# Reading a minibinder interface on a bacterial UPF0225 protein

The target was the bacterial UPF0225 protein IPG46_13090, possibly only one domain of it.

Target sequence: MSSAGTGRGVIRPATAATCPCESGVAYSRCCRAYHLGTANAPTAGALMRSRYTAYVKRLAPYLHRTWHPDTRPNRLELDASPRWRGLTIIRSELGGADDETGVVEFVARYDGGALHETSDFVRLGSDDRRWVYLRAQPK

The binder was an 80-residue helical minibinder.

Starting sequence: QKEANKLFRKLLDIIFKAARRARRRARRSSRSSRRSRRRARLTPEERQRLLEEYKKTVPGTSLSKSRLAFLISLINRLSQ

Predicted structure:
């Protein structure tokens, strides 16, 4: 059996290059610009998707800079993170172009379980006013 | 520490509840008026109440200077 078309740097079947956040478009047209820092996520929902994808891809610098400094852990333990299998956005409140806060409720699935969280987002900085993750709401 | 983190979370909860109420007002206003887009803004009374909670809470707290500045900045931005 020929393995032509295998993924870059790994030996496995070619898979669709859709973004892990389940937006339905390729990673290069979805979260990659945010991860590269060439654009900021324009909404809290987009930020949530980009942070989910950063967990999948273990992009610690991105998770660090999109986490509010006052709530960010001292050390981000990505090695303890599960293998993420999918994301479902349940609802969003606020988080748009004219908003100062945003709320996103989601389910992130992994082997053996799911994380159901409602997350708060805020704008950071006076100049670029980018969206950052603030906290998980208490249950 | 644990007490400072608990206090910070409590103040954030109060602020986010007020933001949610403002959003509900803006949504109701938009449905009854089609002439303008509505921003979710705190009323002056809501802003003052949040500032009073902040003032009542802060003098006995170990909250960091940056956390205090962040809370005030958030209240002010939600009022604009």
């Amino acid at each position: 059996m020929s393995s032509a078309g295998t993924g870059r740097g790994v030996i496995r079947p070619a898979t669709a290059a859709t973004c892990p956040c389940e937006s339905g478009v390729a990673y290069s047209r979805c979260c990659r610009a945010y991860h590269l820092g060439t654009a900021n996520a324009p909404t809290a929902g987009a930020l949530m998707r980009s942070r989910y994808t950063a967990y999948v891809k273990r992009l610690a610098p991105y998770l660090h800079r999109t986490w509010h400094p006052d709530t960010r852990p001292n050390r981000l333990e990505l090695d303890a993170s599960p293998r993420w299998r999918g994301l479902t956005i349940i609802r969003s409140e606020l988080g748009g172009a004219d908003d100062e806060t945003g709320v996103v409720e989601f389910v992130a699935r992994y082997d053996g379980g799911a994380l159901h969280e409602t997350s708060d987002f805020v704008r950071l900085g006076s100049d670029d006013r980018r969206w950052v993750y603030l906290r998980a709401q208490p249950k | 520490q644990k007490e400072a983190n608990k206090l910070f979370r409590k103040l954030l909860d109060i602020i986010f509840k007020a933001a949610r109420r403002a959003r509900r007002r803006a949504r109701r206003s938009s449905r009854s008026s089609r002439r303008s887009r509505r921003r979710a803004r705190l009323t002056p009374e809501e802003r003052q109440r949040l500032l009073e909670e902040y003032k009542k809470t802060v003098p006995g707290t170990s909250l960091s200077k940056s956390r205090l500045a962040f809370l005030i900045s958030l209240i002010n931005r939600l009022s604009q």

The site on the target combined strands and loops. The strands supplied nonpolar V103, V122 and L134, along with polar and charged residues such as E93, T101, D120 and R135. The loops added H68, D70, T71, L94, E100 and R129, among others.

All structures and binding outcomes here were computed, and none was measured. Each design was built on the best one so far, called the baseline, and compared with it. Mutations always refer to the binder. The starting sequence, which served as the first baseline, could not be placed on the target with confidence.

## 1. Design F16V/R20L

In helix 1, F16V replaced an aromatic ring with a small branched side chain, and R20L exchanged a positive charge for a nonpolar group. Neither original residue had reliable contacts.

Predicted affinity went down, and the baseline stayed. The variant also lacked a dependable pose, so there were no contacts to explain the decline.

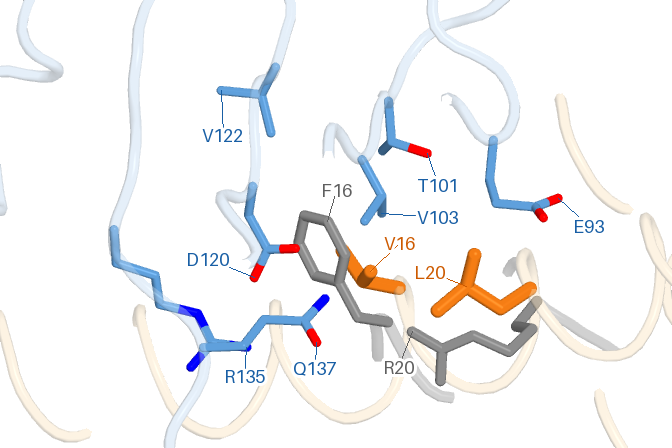
F16V/R20L, with old side chains in gray, new ones in orange and target residues, including E93, V103 and V122, in blue. Each close-up shows one of several predicted models, with close polar atoms joined by dashes; only those that persist from model to model count as bonds in the text.

## 2. Design S66R/F70Q

In helix 3, S66R turned a small hydroxyl side chain into a long cationic one, while F70Q replaced a ring with an amide. The partners of both original residues were unknown at this stage.

The modelled variant bound less favorably than the baseline and was set aside. Its placement remained uncertain. Losing nonpolar surface may have mattered, but the two mutations could not be separated.

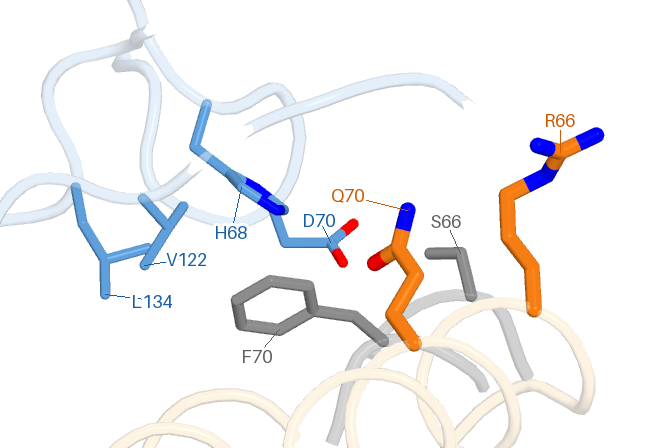
S66R/F70Q beside target H68, D70, V122 and L134.

## 3. Design D13V/R77N

D13V removed a negative charge from helix 1, and R77N removed a positive one from helix 3. Neither starting residue had an established target contact.

The pair was expected to lower affinity and was not kept. Again no trustworthy binding mode emerged to suggest why.

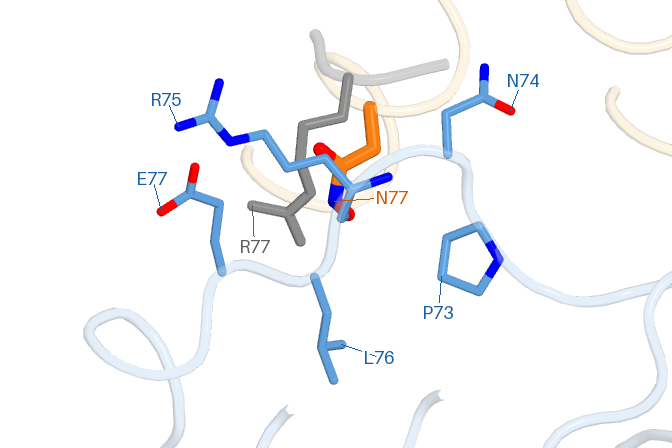
R77N near target P73, N74, R75, L76 and E77, with the old binder superimposed on the new pose.

## 4. Design A19M/R20I

A19M lengthened a small nonpolar side chain in helix 1, and R20I replaced the neighboring arginine with a branched hydrocarbon. The old residues had no contacts that could be assigned.

Predicted affinity rose sharply, and this design became the baseline. The binder now had a well-defined position, with I20 resting against target E93 and M19 just grazing target L94 and T101.

Although glutamate is charged at its tip, its methylene groups can pack against a nonpolar partner. Added nonpolar surface may thus have helped seat helix 1. It was not sufficient in every setting, since leucine at position 20 had brought no benefit alongside F16V. The gain belonged to the pair.

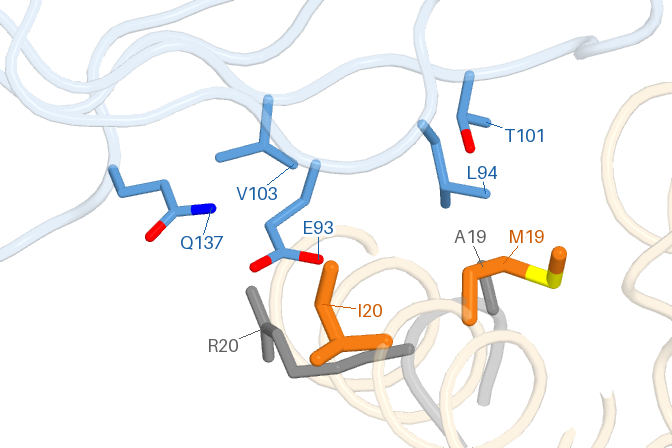
A19M/R20I with target E93, L94, T101 and V103.

## 5. Design L12F/F70L

These mutations enlarged one nonpolar residue and shrank another. In the baseline, L12 of helix 1 lay against target L134 and R135, while F70 of helix 3 packed against target H68, V122 and L134.

In the models, the variant bound far less favorably, and both mutations were dropped. The defined pose disappeared. The two original residues shared target L134, so moving a ring from one to the other probably spoiled a joint fit, even though the binder's composition was unchanged.

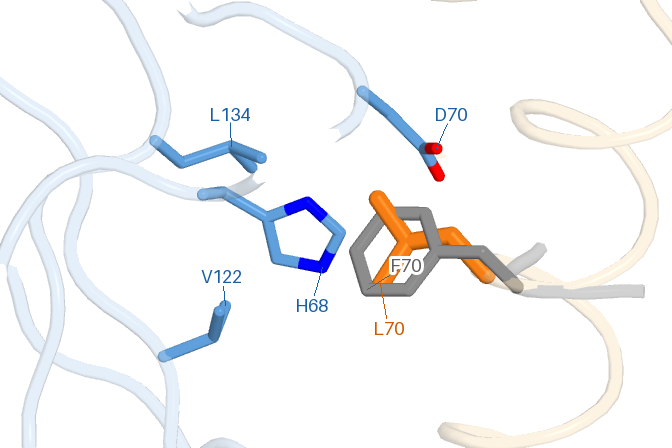
F70L with target H68, D70, V122 and L134.

## 6. Design L12M/F16L

Both mutations kept helix 1 nonpolar while altering its shape. Binder L12 touched target L134 and R135. Binder F16 spread across target T101, V103, D120, V122 and L134.

The combination was expected to weaken binding greatly, so the baseline held. The variant could no longer be placed reliably. Leucine lacks the broad face of phenylalanine and may have left part of the strand surface uncovered, though the more flexible methionine at position 12 could also have contributed.

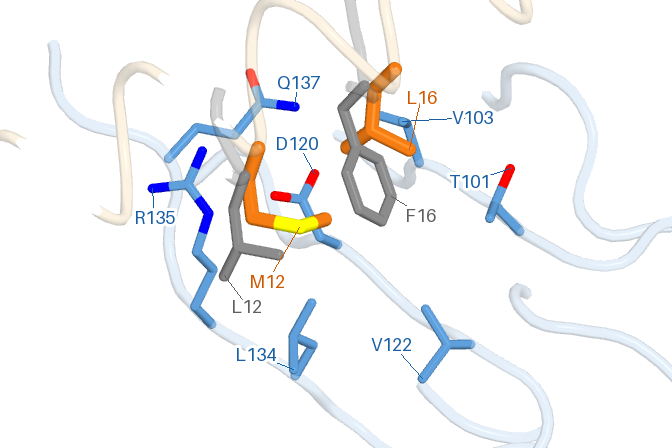
L12M/F16L with target residues including V103, V122, L134 and R135.

## 7. Design F16M/F70M

Here two phenylalanines became methionines. Coming from different helices, binder F16 and F70 both contacted target V122 and L134, with F16 also reaching T101, V103 and D120, and F70 reaching H68.

Computed affinity fell steeply, and the design was discarded. No convincing pose remained. Methionine is hydrophobic and fairly large, but it is a flexible chain that pays an entropic price to be fixed in place. The result suggested that at least one of these positions needed the shape of a rigid ring.

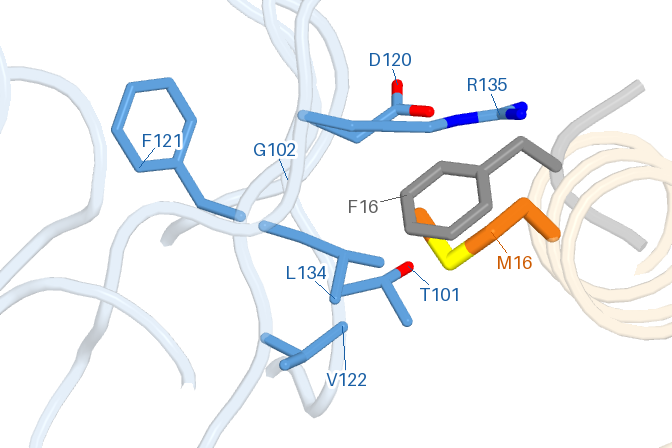
F16M with target residues including T101, D120, V122 and L134.

## 8. Design F8W/L12M

F8W enlarged a helix 1 ring that had rested on target T71. L12M replaced the leucine that lay on target L134 and R135.

The modelled complex was much less favorable than the baseline, which was retained. The binder's position again became uncertain. Tryptophan may have been too bulky beside the T71 loop. However, L12M had also been part of the large predicted loss in design 6 and could have accounted for both.

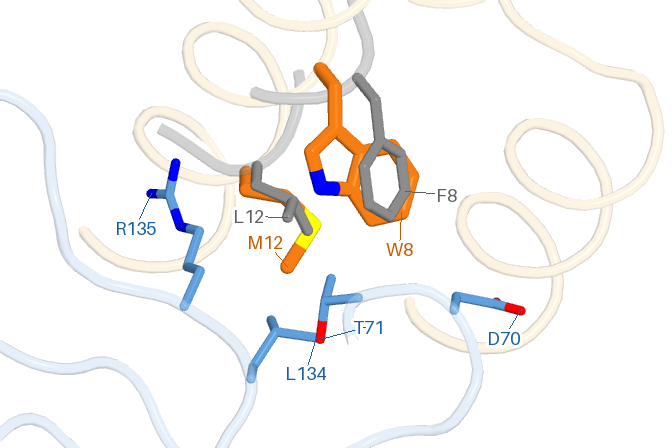
F8W/L12M with target D70, T71, L134 and R135.

## 9. Design F16N/L74N

Two nonpolar residues became asparagines. F16 of helix 1 had covered the target strands around V103, V122 and L134, whereas L74 of helix 3 had only brushed target T101.

These mutations were expected to reduce affinity severely and were not carried forward. The variant had no reliable pose. F16N was the likelier cause, because a small amide covers little surface and is costly to bury against valine and leucine. That reading agreed with the valine, leucine and methionine variants at position 16, although each had carried a second mutation.

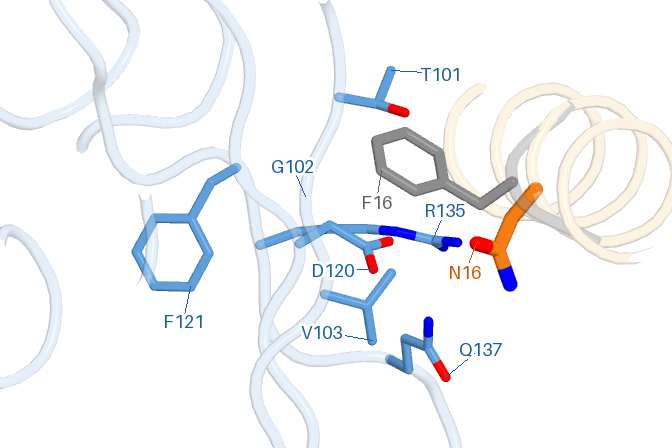
F16N near target T101, V103, D120 and R135, with the variant overlaid on the earlier design's pose.

## 10. Design F8L/D13N

In helix 1, F8L removed the ring that packed against target T71. D13N neutralized the aspartate that formed a salt bridge with target R135.

Predicted affinity dropped a long way, leaving the baseline in place. No new contacts could be trusted. Poorer packing at T71, an altered interaction with R135, or both could have been responsible, so this design did not establish that the salt bridge was required.

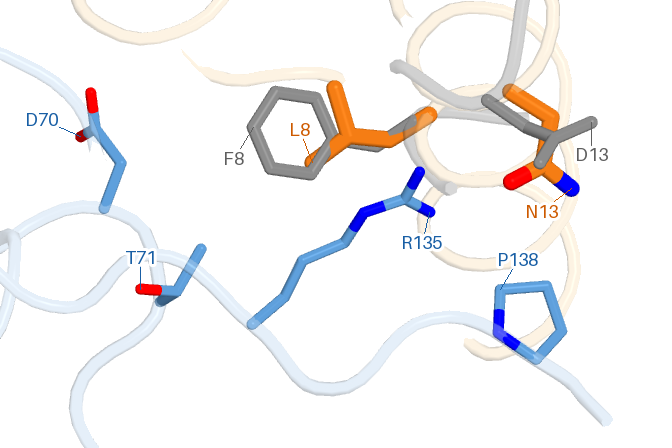
F8L/D13N near target D70, T71, R135 and P138, with the variant overlaid on the earlier design's pose.

## 11. Design F8Y/L78P

F8Y added a hydroxyl to the ring beside target T71. L78P put proline near the end of helix 3, where leucine had packed against target E100 and T101.

The variant was modelled as binding far less well and was rejected. It too lost its defined placement. Proline lacks a backbone amide hydrogen and has little reach, so it may have disturbed the helix end while giving up leucine's packing. Tyrosine's own effect remained unknown.

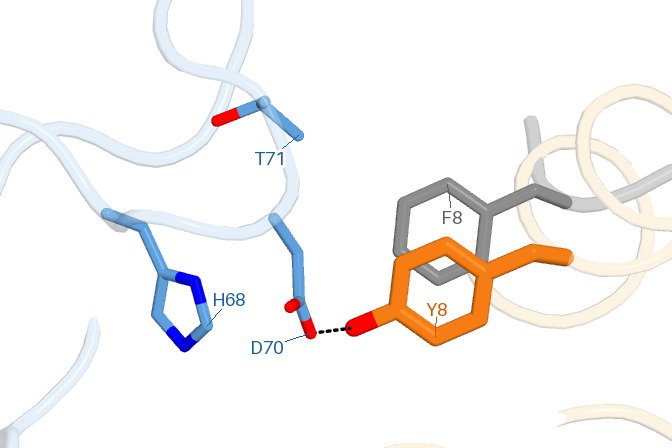
F8Y with target H68, D70 and T71.

## 12. Design D13S/K55D

D13S shortened and neutralized the helix 1 residue that was salt-bridged to target R135. K55D reversed a charge in helix 2, at a position with no persistent target contact.

The pair was expected to raise affinity, and both mutations entered the baseline. Binder S13 formed a hydrogen bond with target R135, while D55 still made no lasting contact.

A negative charge at position 13 was therefore dispensable in this setting. Serine's small hydroxyl may have met the arginine at a lower desolvation cost. Asparagine was also neutral but was larger, and its result had been entangled with F8L. An indirect contribution from K55D could not be excluded.

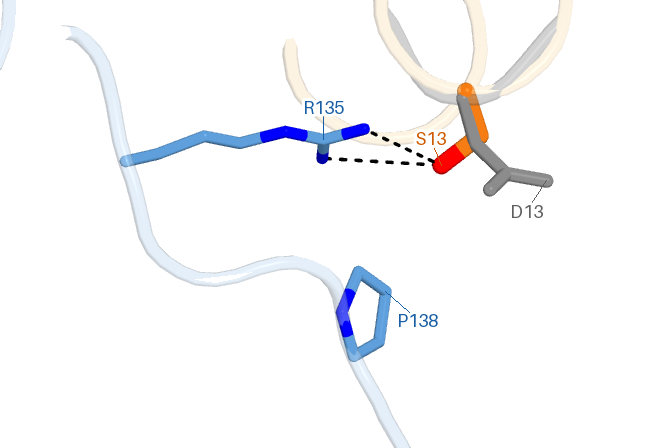
D13S with target R135 and P138.

## 13. Design R9H/E46D

R9H changed a helix 1 residue that was linked to target R135 by a backbone hydrogen bond. E46D shortened an acidic side chain in helix 2 that had no steady partner on the target.

Computed affinity went up, making this the new baseline. Binder H9 kept the backbone hydrogen bond, added another hydrogen bond to R135 and packed against it. D46 gained no stable contact. Elsewhere, binder R23 lost a salt bridge with target E93.

Histidine is usually mostly neutral, and its ring can both accept a hydrogen bond and lie against arginine. It plausibly suited R135 better than another positive charge did, although it was not tested without E46D.

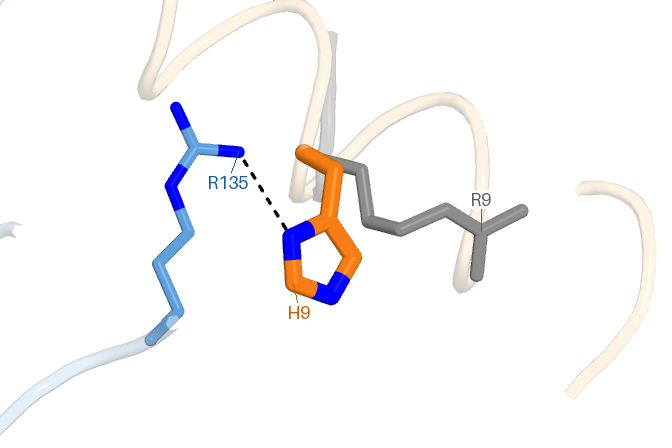
R9H with target R135.

## 14. Design N5E/R41K

N5E added a negative charge early in helix 1, and R41K exchanged one basic residue for another in a loop. Neither original residue consistently touched the target.

In the models, the variant bound about as favorably as the baseline, which was kept. Neither E5 nor K41 made a steady contact, consistent with positions that had little bearing on the interface.

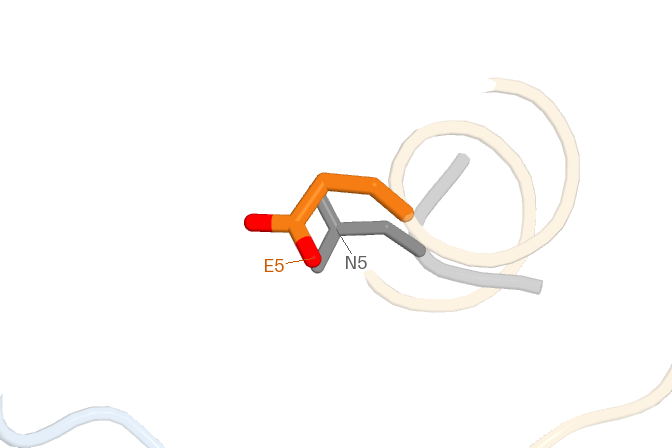
N5E, with no target residue near enough to be drawn.

## 15. Design N5E/A69S

N5E was now paired with A69S, which added a hydroxyl in helix 3. Binder N5 and A69 both lacked lasting target contacts.

The pair was expected to leave affinity essentially intact, and the baseline did not change. The new residues did not engage the target either. Although position 69 was next to binder F70 in sequence, adjacent helical side chains point in different directions, which may explain the tolerance.

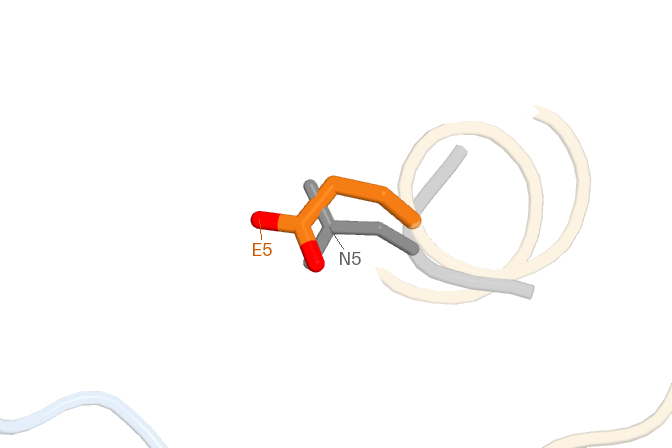
N5E, shown without target residues because none lay close enough.

## 16. Design I14L/T57L

I14L changed the branching of a helix 1 side chain, and T57L made a loop residue larger and nonpolar. Neither old residue had a steady contact with the target.

Predicted affinity declined sharply, and the mutations were dropped. The leucines made no persistent target contacts themselves, yet binder F16 lost its packing against target V122, and binder R77 lost its packing against target E100 and R129. Altered packing within the binder may have shifted helices 1 and 3, though the contacts did not reveal which mutation was responsible.

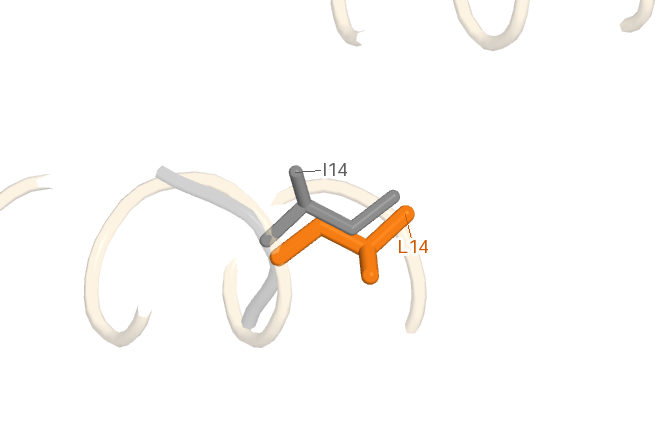
I14L, with no target residue within drawing range.

## The resulting complex

The best design was design 13, which carried R9H/D13S/A19M/R20I/E46D/K55D. It was predicted to bind far better than the starting sequence, with a confidently modelled interface.

Final sequence: QKEANKLFHKLLSIIFKAMIRARRRARRSSRSSRRSRRRARLTPEDRQRLLEEYDKTVPGTSLSKSRLAFLISLINRLSQ

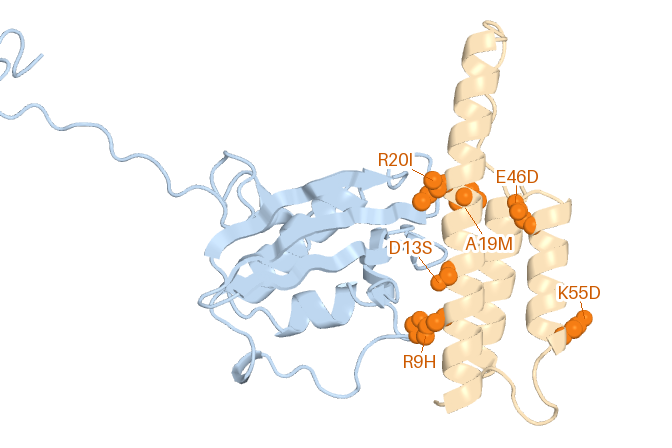
The whole final complex, with the target in pale blue, the binder in pale orange and side chains that differ from the start as orange spheres.

## What the predictions favored at this site

Helices 1 and 3 carried the interface. The predictions favored phenylalanine at binder positions 16 and 70, both on target V122 and L134, with L12 alongside on target L134 and R135 and F8 against target T71. Every design that replaced one of these fared worse, even with another nonpolar residue, though all such changes came in pairs.

Around target R135, the models favored compact hydrogen-bonding residues, histidine at binder position 9 and serine at 13. Near target E93, they favored nonpolar I20, introduced together with M19, while binder R23 ended up packing against target L94.

Along helix 3, binder S66 hydrogen-bonded to target D70, and binder R67 packed against that residue and hydrogen-bonded to its backbone. Binder L78 lay on target E100 and T101. Binder R77 packed against target E100 and R129, despite sharing the latter's positive charge. These contacts were features of the model whose individual worth was not isolated.

The predictions argued against shrinking the central rings, making them polar or flexible, or putting proline at position 78. Binder positions 5, 41 and 69 tolerated the mutations tried, but the result at 14 and 57 showed that residues without target contacts were not automatically free to change.